# Designing a nanobody against yeast Cdc53

The target is cell division control protein 53 (Cdc53) of Saccharomyces cerevisiae.

Target sequence: GSNKRLTEDERIEKELNTERQIFLEACIVRIMKAKRNLPHTTLVNECIAQSHQRFNAKVSMVKRAIDSLIQKGYLQRGDDGESYAYLA

Starting nanobody, numbered sequentially like the target: QVKLQESGGGLVQPGESLTLSCAVSVRVHDIFAVGWYRQAPGKQREMVASILEKYSAYYLDSVKGRFTVSRDNTKNTVKLQMNSLKPEDTAIYYCNALADYWPNLKQYWGQGTQVTVSS

In silico complex, binder last:
Amino acid sequence: GSNKRLTEDERIEKELNTERQIFLEACIVRIMKAKRNLPHTTLVNECIAQSHQRFNAKVSMVKRAIDSLIQKGYLQRGDDGESYAYLA
Amino acid sequence: QVKLQESGGGLVQPGESLTLSCAVSVRVHDIFAVGWYRQAPGKQREMVASILEKYSAYYLDSVKGRFTVSRDNTKNTVKLQMNSLKPEDTAIYYCNALADYWPNLKQYWGQGTQVTVSS
Repeated sequence: GSNKRLTEDERIEKELNTERQIFLEACIVRIMKAKRNLPHTTLVNECIAQSHQRFNAKVSMVKRAIDSLIQKGYLQRGDDGESYAYLA
Repeated sequence: QVKLQESGGGLVQPGESLTLSCAVSVRVHDIFAVGWYRQAPGKQREMVASILEKYSAYYLDSVKGRFTVSRDNTKNTVKLQMNSLKPEDTAIYYCNALADYWPNLKQYWGQGTQVTVSS
């Protein structure tokens, strides 16, 4: 967007964050494809546990990955606002 | 248990195109993400393009509009169409998969294929 040139460190950090988000999205899809419906807390905790061998995922990172998957049409928020259903 | 075999690399001139292919030796429905990384000499590996399941694709900013990743579940292949190649695209390109291996999601790599774009 901006015409600003990223430093090498900033570019590396952006690429790392992108890789981590894609890995978390894959984890969430794997979990939700098997479970079909899960509470938010259960999904977040399971995703962190499954990603631990690669990196320490923060709750905020998992929340962003969930929101991304909702936008992409993989997940839907439950009527109670505290759970998710797998759509794809 | 997942084996990935890349092909299609080679030497080309700037502006030319190449198609990389990755043969996947397991059932495709057990794979949650597939894509391509590259590593140039003296640089860190970087993700070039990725497909989550069958829908969304990620692209590295420097390749957007030039590269297209696609997946053919019938042939168990992942392809990277590389158009308008530049010398800075010179690297070893690796196929990568995030696949189910009980009890965890595992990452698998191919052996790589060299792409060289003459300067």

All structures and binding effects described here are predicted by computation, and none has been measured.

Step 1. The starting nanobody is the first template, the design against which replacements are judged. With L52M, S56V and L105D, predicted affinity decreases sharply. In the template, CDR2 residue L52 rests against target E25, A26 and Y74, S56 meets target K72, and CDR3 residue L105 covers target F23, A26, C27 and R30. The variant cannot be placed reliably on the target. Aspartate probably suits the largely nonpolar patch under L105 poorly, although any of the replacements could contribute.

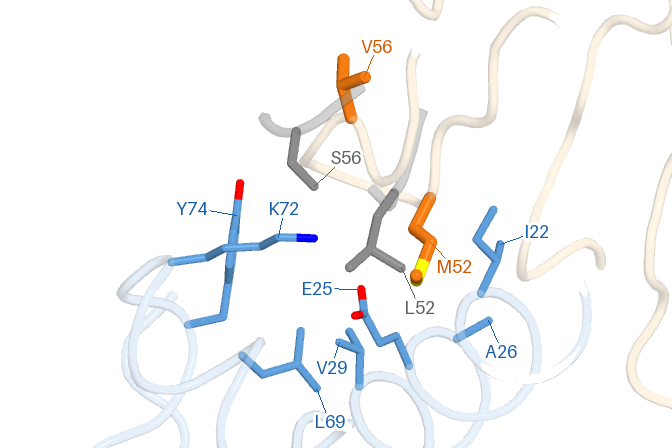
L52M and S56V near target E25, A26, K72 and Y74, with old side chains gray, new ones orange and target residues blue. Here and below, any dashes link polar atoms that lie close in one sampled model; only those that persist from model to model count as bonds in the text.

Step 2. L98I with L105W gives a much poorer predicted binder. Both CDR3 leucines lie against target F23 and A26 in the template, and no dependable binding geometry emerges without them. The new residues are still hydrophobic, so shape may be at fault: isoleucine branches closer to the backbone, and tryptophan is far bulkier.

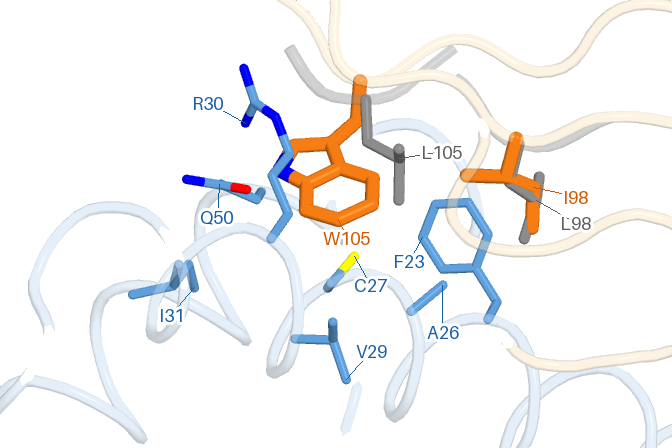
L98I and L105W near target F23, A26, C27 and R30, with the variant laid onto the template's pose.

Step 3. The pair L52I and S56D is predicted to be strongly deleterious. Besides its side-chain contacts, binder L52 forms a backbone hydrogen bond to target Y74, which a β-branched residue might disturb. Aspartate at 56 could in principle pair with target K72, but the modelled complex is too uncertain to show either effect.

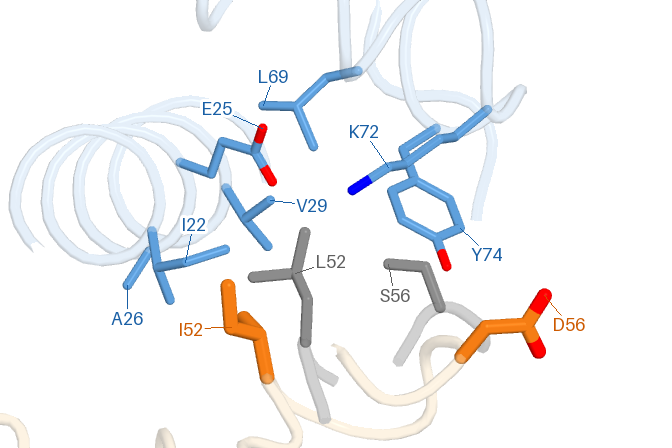
L52I and S56D near target E25, A26, K72 and Y74.

Step 4. After F32L, Y58V and D100Y, predicted binding is far weaker. In the template, F32 of CDR1 sits on target A26, V29 and R30, Y58 on target T18 and I22, and D100 makes a salt bridge with target R30. The replacements shrink two aromatic side chains and remove a complementary charge. With no trustworthy pose, these possible costs cannot be separated.

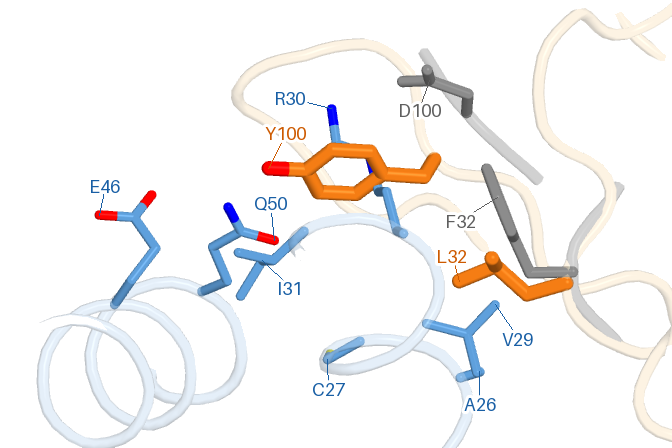
F32L and D100Y near target A26, V29 and R30, with the variant superposed on the template's pose.

Step 5. N104D and L105E together lower predicted affinity greatly. Binder N104 only grazes target R30 and Q53, whereas L105 is central to the interface. The variant has no well-defined position on the target. As in step 1, a carboxylate takes the place of a leucine over nonpolar surface, likely a greater cost than the nearby target arginine can repay.

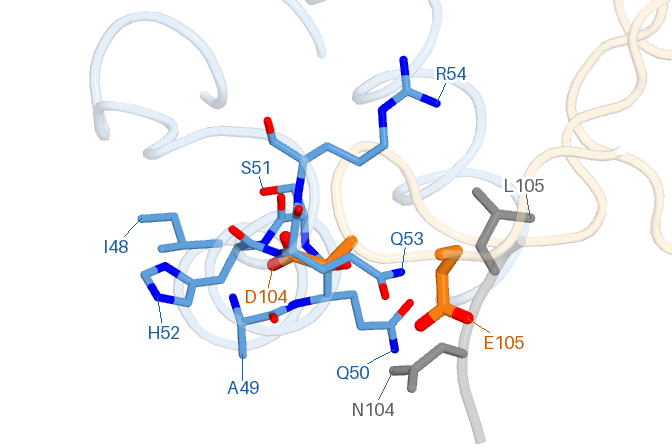
N104D and L105E near target Q50, Q53 and R54, with the variant laid onto the template's pose.

Step 6. With F32I and K54R, predicted affinity increases. Binder I32 keeps the phenylalanine's contacts with target A26, V29 and R30, so this patch does not seem to require a ring. Binder position 54 stays peripheral, brushing target A88 instead of Y74. Elsewhere, binder E53 settles against target K33 and Q44 reaches target I12, while S56 leaves target K72. Neither replacement can be credited alone, and both enter the template.

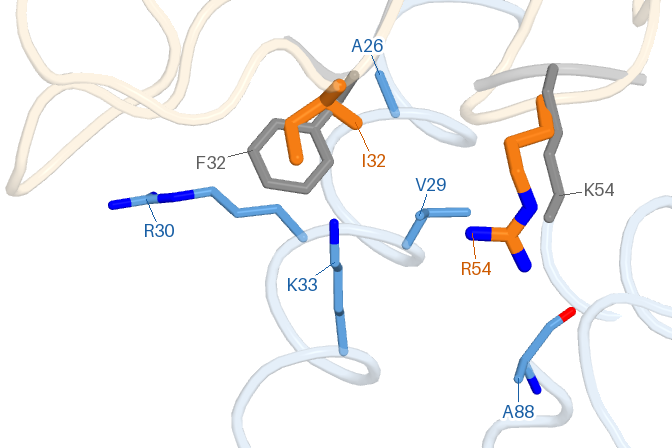
F32I and K54R with target A26, V29, R30, K33 and A88.

Step 7. The combination A57Y, L98Q and D100E yields a far poorer predicted binder. The template uses the backbone of A57 to hydrogen-bond to target K72, L98 to cover target F23, and D100 to pair with target R30. The variant's placement is unreliable. Polar glutamine beside a phenylalanine is a plausible liability, as are the added bulk at 57 and the longer acid at 100.

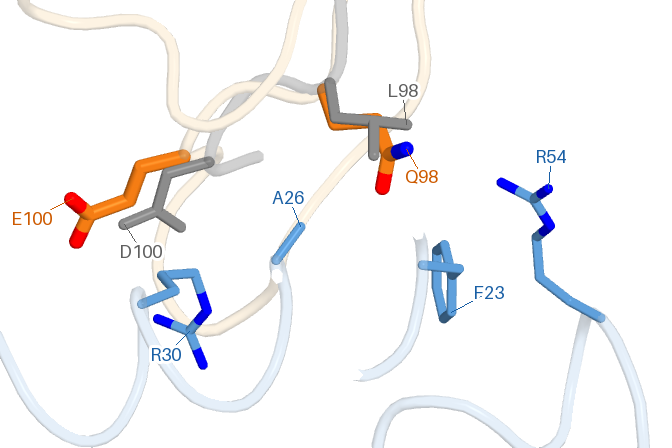
L98Q and D100E near target F23, A26 and R30.

Step 8. Predicted binding is weaker with L52M, E53M and Y101W. Binder M52 reproduces the leucine's contacts, and W101, like the tyrosine, only skims target R30. The clear difference is at binder position 53, where methionine still lies against target V29 and K33 but loses both the salt bridge to K33 and the contact with target Y74. These losses are the likeliest cause.

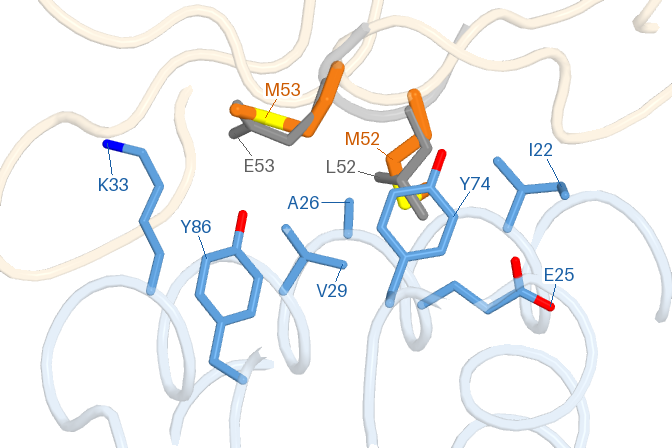
L52M and E53M near target E25, V29, K33 and Y74.

Step 9. Making R54P, Y55D and N104R decreases predicted affinity. Binder P54 now leans on target Y74, D55 remains at the edge of that ring, and R104 meets target Q53 as the asparagine did. Binder Y58 trades target T18 for a hydrogen bond to target E25. Binder E53 gains a backbone hydrogen bond to Y74 but lies less closely against target K33, and Q44 leaves target I12. Proline may be reshaping CDR2, though its effect is not isolated.

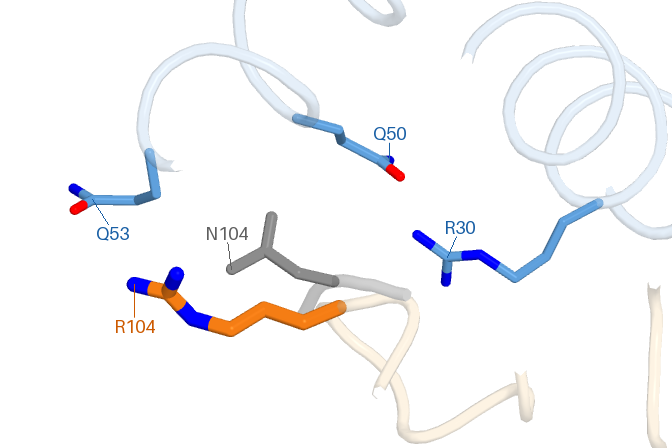
N104R near target R30, Q50 and Q53.

Step 10. On its own, E53L is predicted to be deleterious. Leucine preserves the glutamate's contacts with target V29 and Y74 but loses target K33, salt bridge included. New hydrogen bonds from binder Y58 to target E25 and K72 evidently do not compensate. Together with step 8, this suggests that the charge at binder position 53 is worth more than extra hydrophobicity.

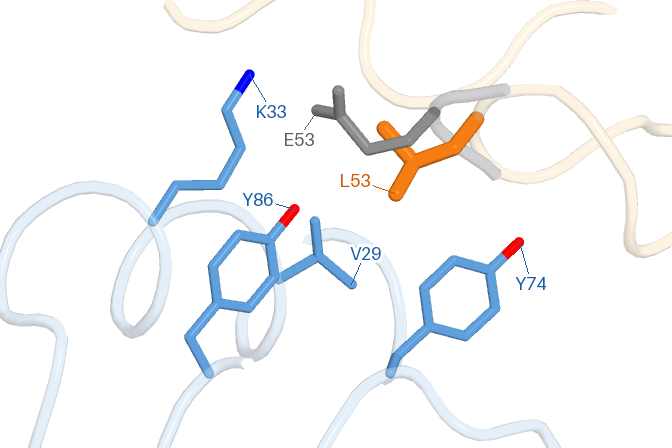
E53L near target V29, K33 and Y74.

Step 11. Predicted affinity is much lower after the single replacement R54E. The binder's arginine only brushes target A88, and the glutamate makes no lasting contact. Binder Y58 moves from target T18 toward K72, while the close contacts of E53 with target K33 and of Q44 with target I12 are lost. These shifts hardly explain so large an effect. Placing a second acid next to E53 may unsettle the loop.

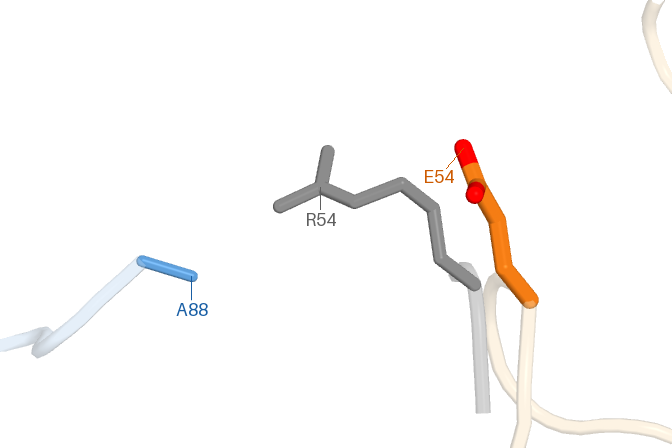
R54E near target A88.

Step 12. P103G produces a better predicted binder. Proline and glycine both hydrogen-bond to target R30 through the backbone, so the contacts do not account for the gain. Glycine may let CDR3 make the same bond with less strain. G103 joins the template.

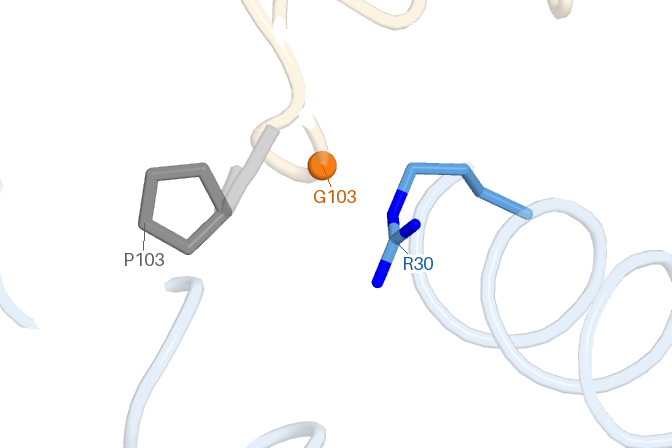
P103G beside target R30, with the old binder laid onto the new pose.

Step 13. H29Q, N104E and L105K make predicted binding far weaker, and the variant cannot be positioned with confidence. Binder H29 has no stable target contact and N104 only a marginal one with target R30. Suspicion therefore falls on the lysine, which brings a charge to the site where L105 covers target F23, A26 and C27.

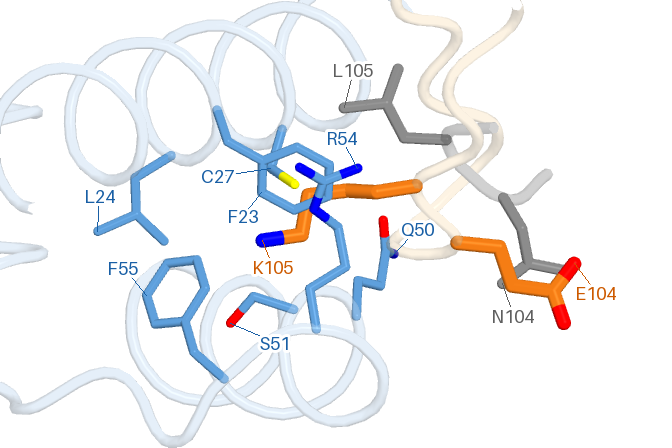
N104E and L105K near target F23, C27 and Q50, with the variant superposed on the template's pose.

Step 14. L105A alone causes a large decrease in predicted affinity, again leaving no reliable pose. Alanine adds neither charge nor bulk, and simply removes most of the side chain that covers target F23, A26 and C27. This isolates L105 as an anchor of the modelled interface, and its loss could be enough to explain steps 1, 2, 5 and 13.

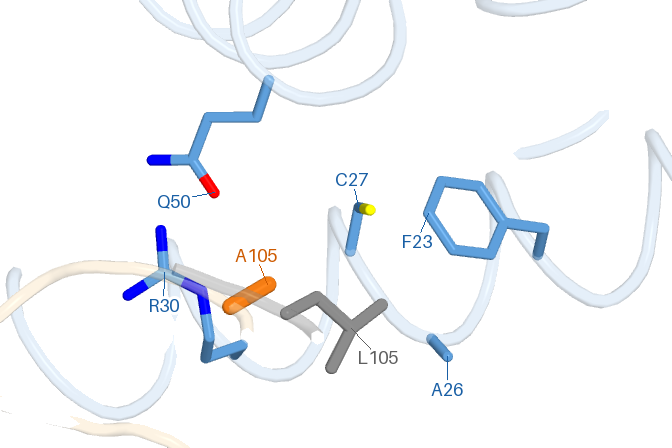
L105A near target F23, A26, C27 and R30.

Step 15. With A33L, Y55D and N104R, predicted affinity is higher. Binder A33 scarcely reaches target A26, whereas leucine extends onto target I22, a good nonpolar match. D55 has less contact with target Y74 than the tyrosine had, and R104 lightly meets target R30, Q50 and Q53. Binder Q44 leaves target I12, and D61 loses its salt bridge to target K14. Because Y55D and N104R also appear in step 9, L33 is a tempting explanation, but that variant also differs at binder positions 54 and 103. All three replacements pass into the template.

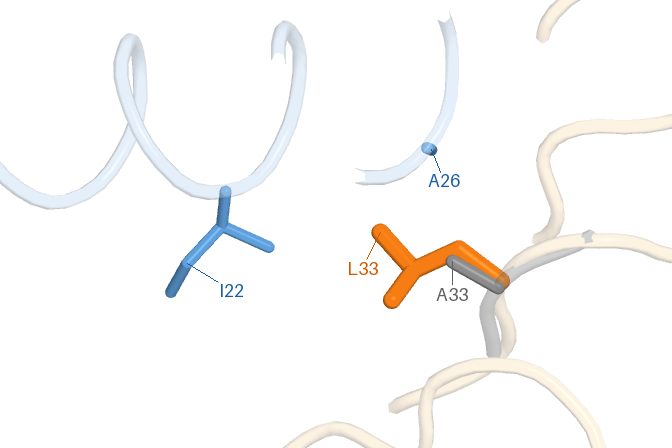
A33L near target I22 and A26.

Step 16. The replacement D30I lowers predicted affinity. Binder D30 forms a salt bridge with target K33, which isoleucine merely grazes. Binder L33 gains contact with target A26, and E53 a backbone hydrogen bond to target Y74, but these apparently do not repay the lost charge pair.

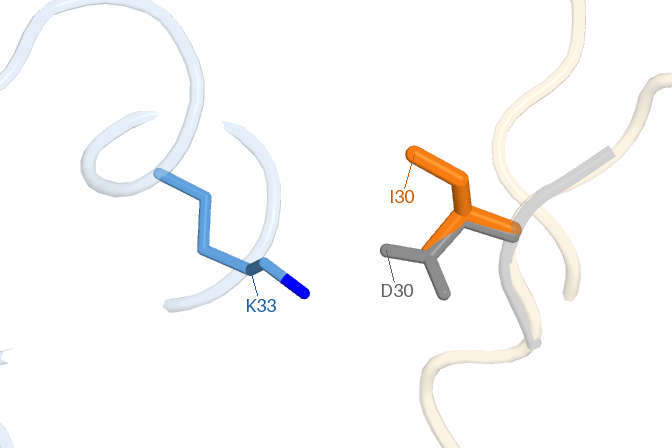
D30I near target K33.

The best design is the template from step 15. It carries F32I, A33L, K54R, Y55D, P103G and N104R, and is a far better predicted binder than the starting nanobody.

Final sequence: QVKLQESGGGLVQPGESLTLSCAVSVRVHDIILVGWYRQAPGKQREMVASILERDSAYYLDSVKGRFTVSRDNTKNTVKLQMNSLKPEDTAIYYCNALADYWGRLKQYWGQGTQVTVSS

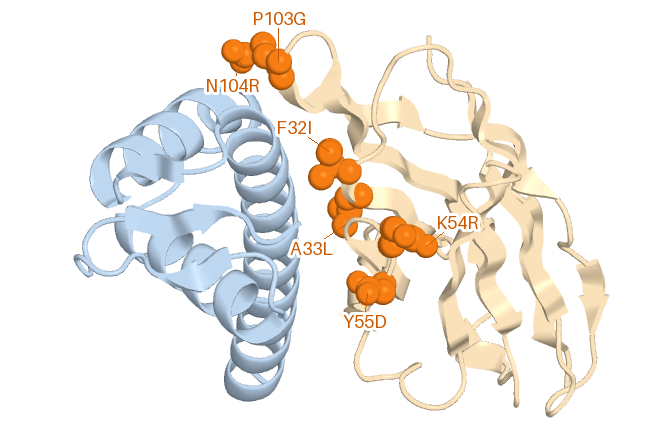
The final complex, with the target pale blue, the binder pale orange and the side chains that differ from the start as orange spheres.

Against this target, the predictions favor medium-sized aliphatic side chains along the helical face that presents I22, F23, A26, C27 and V29. Binder L105 is the best-supported anchor, accompanied by L98 at target F23, I32 at A26 and V29, L33 at I22, and L52 between that helix and Y74. Binder Y37, M47 and Y58 extend the interface over target T18, E19 and I22, although their individual contributions are untested.

Around this core, the predictions favor acids at binder positions 30 and 53 to pair with target K33. Beside target R30 they favor glycine at 103, and the best design retains D100. Binder position 54 fares best as arginine despite its slight contact. The replacements to avoid are those that shrink L105 or swap it for a charged or bulky residue, exchange D30 or E53 for a hydrophobic side chain, or put an acid at binder position 54.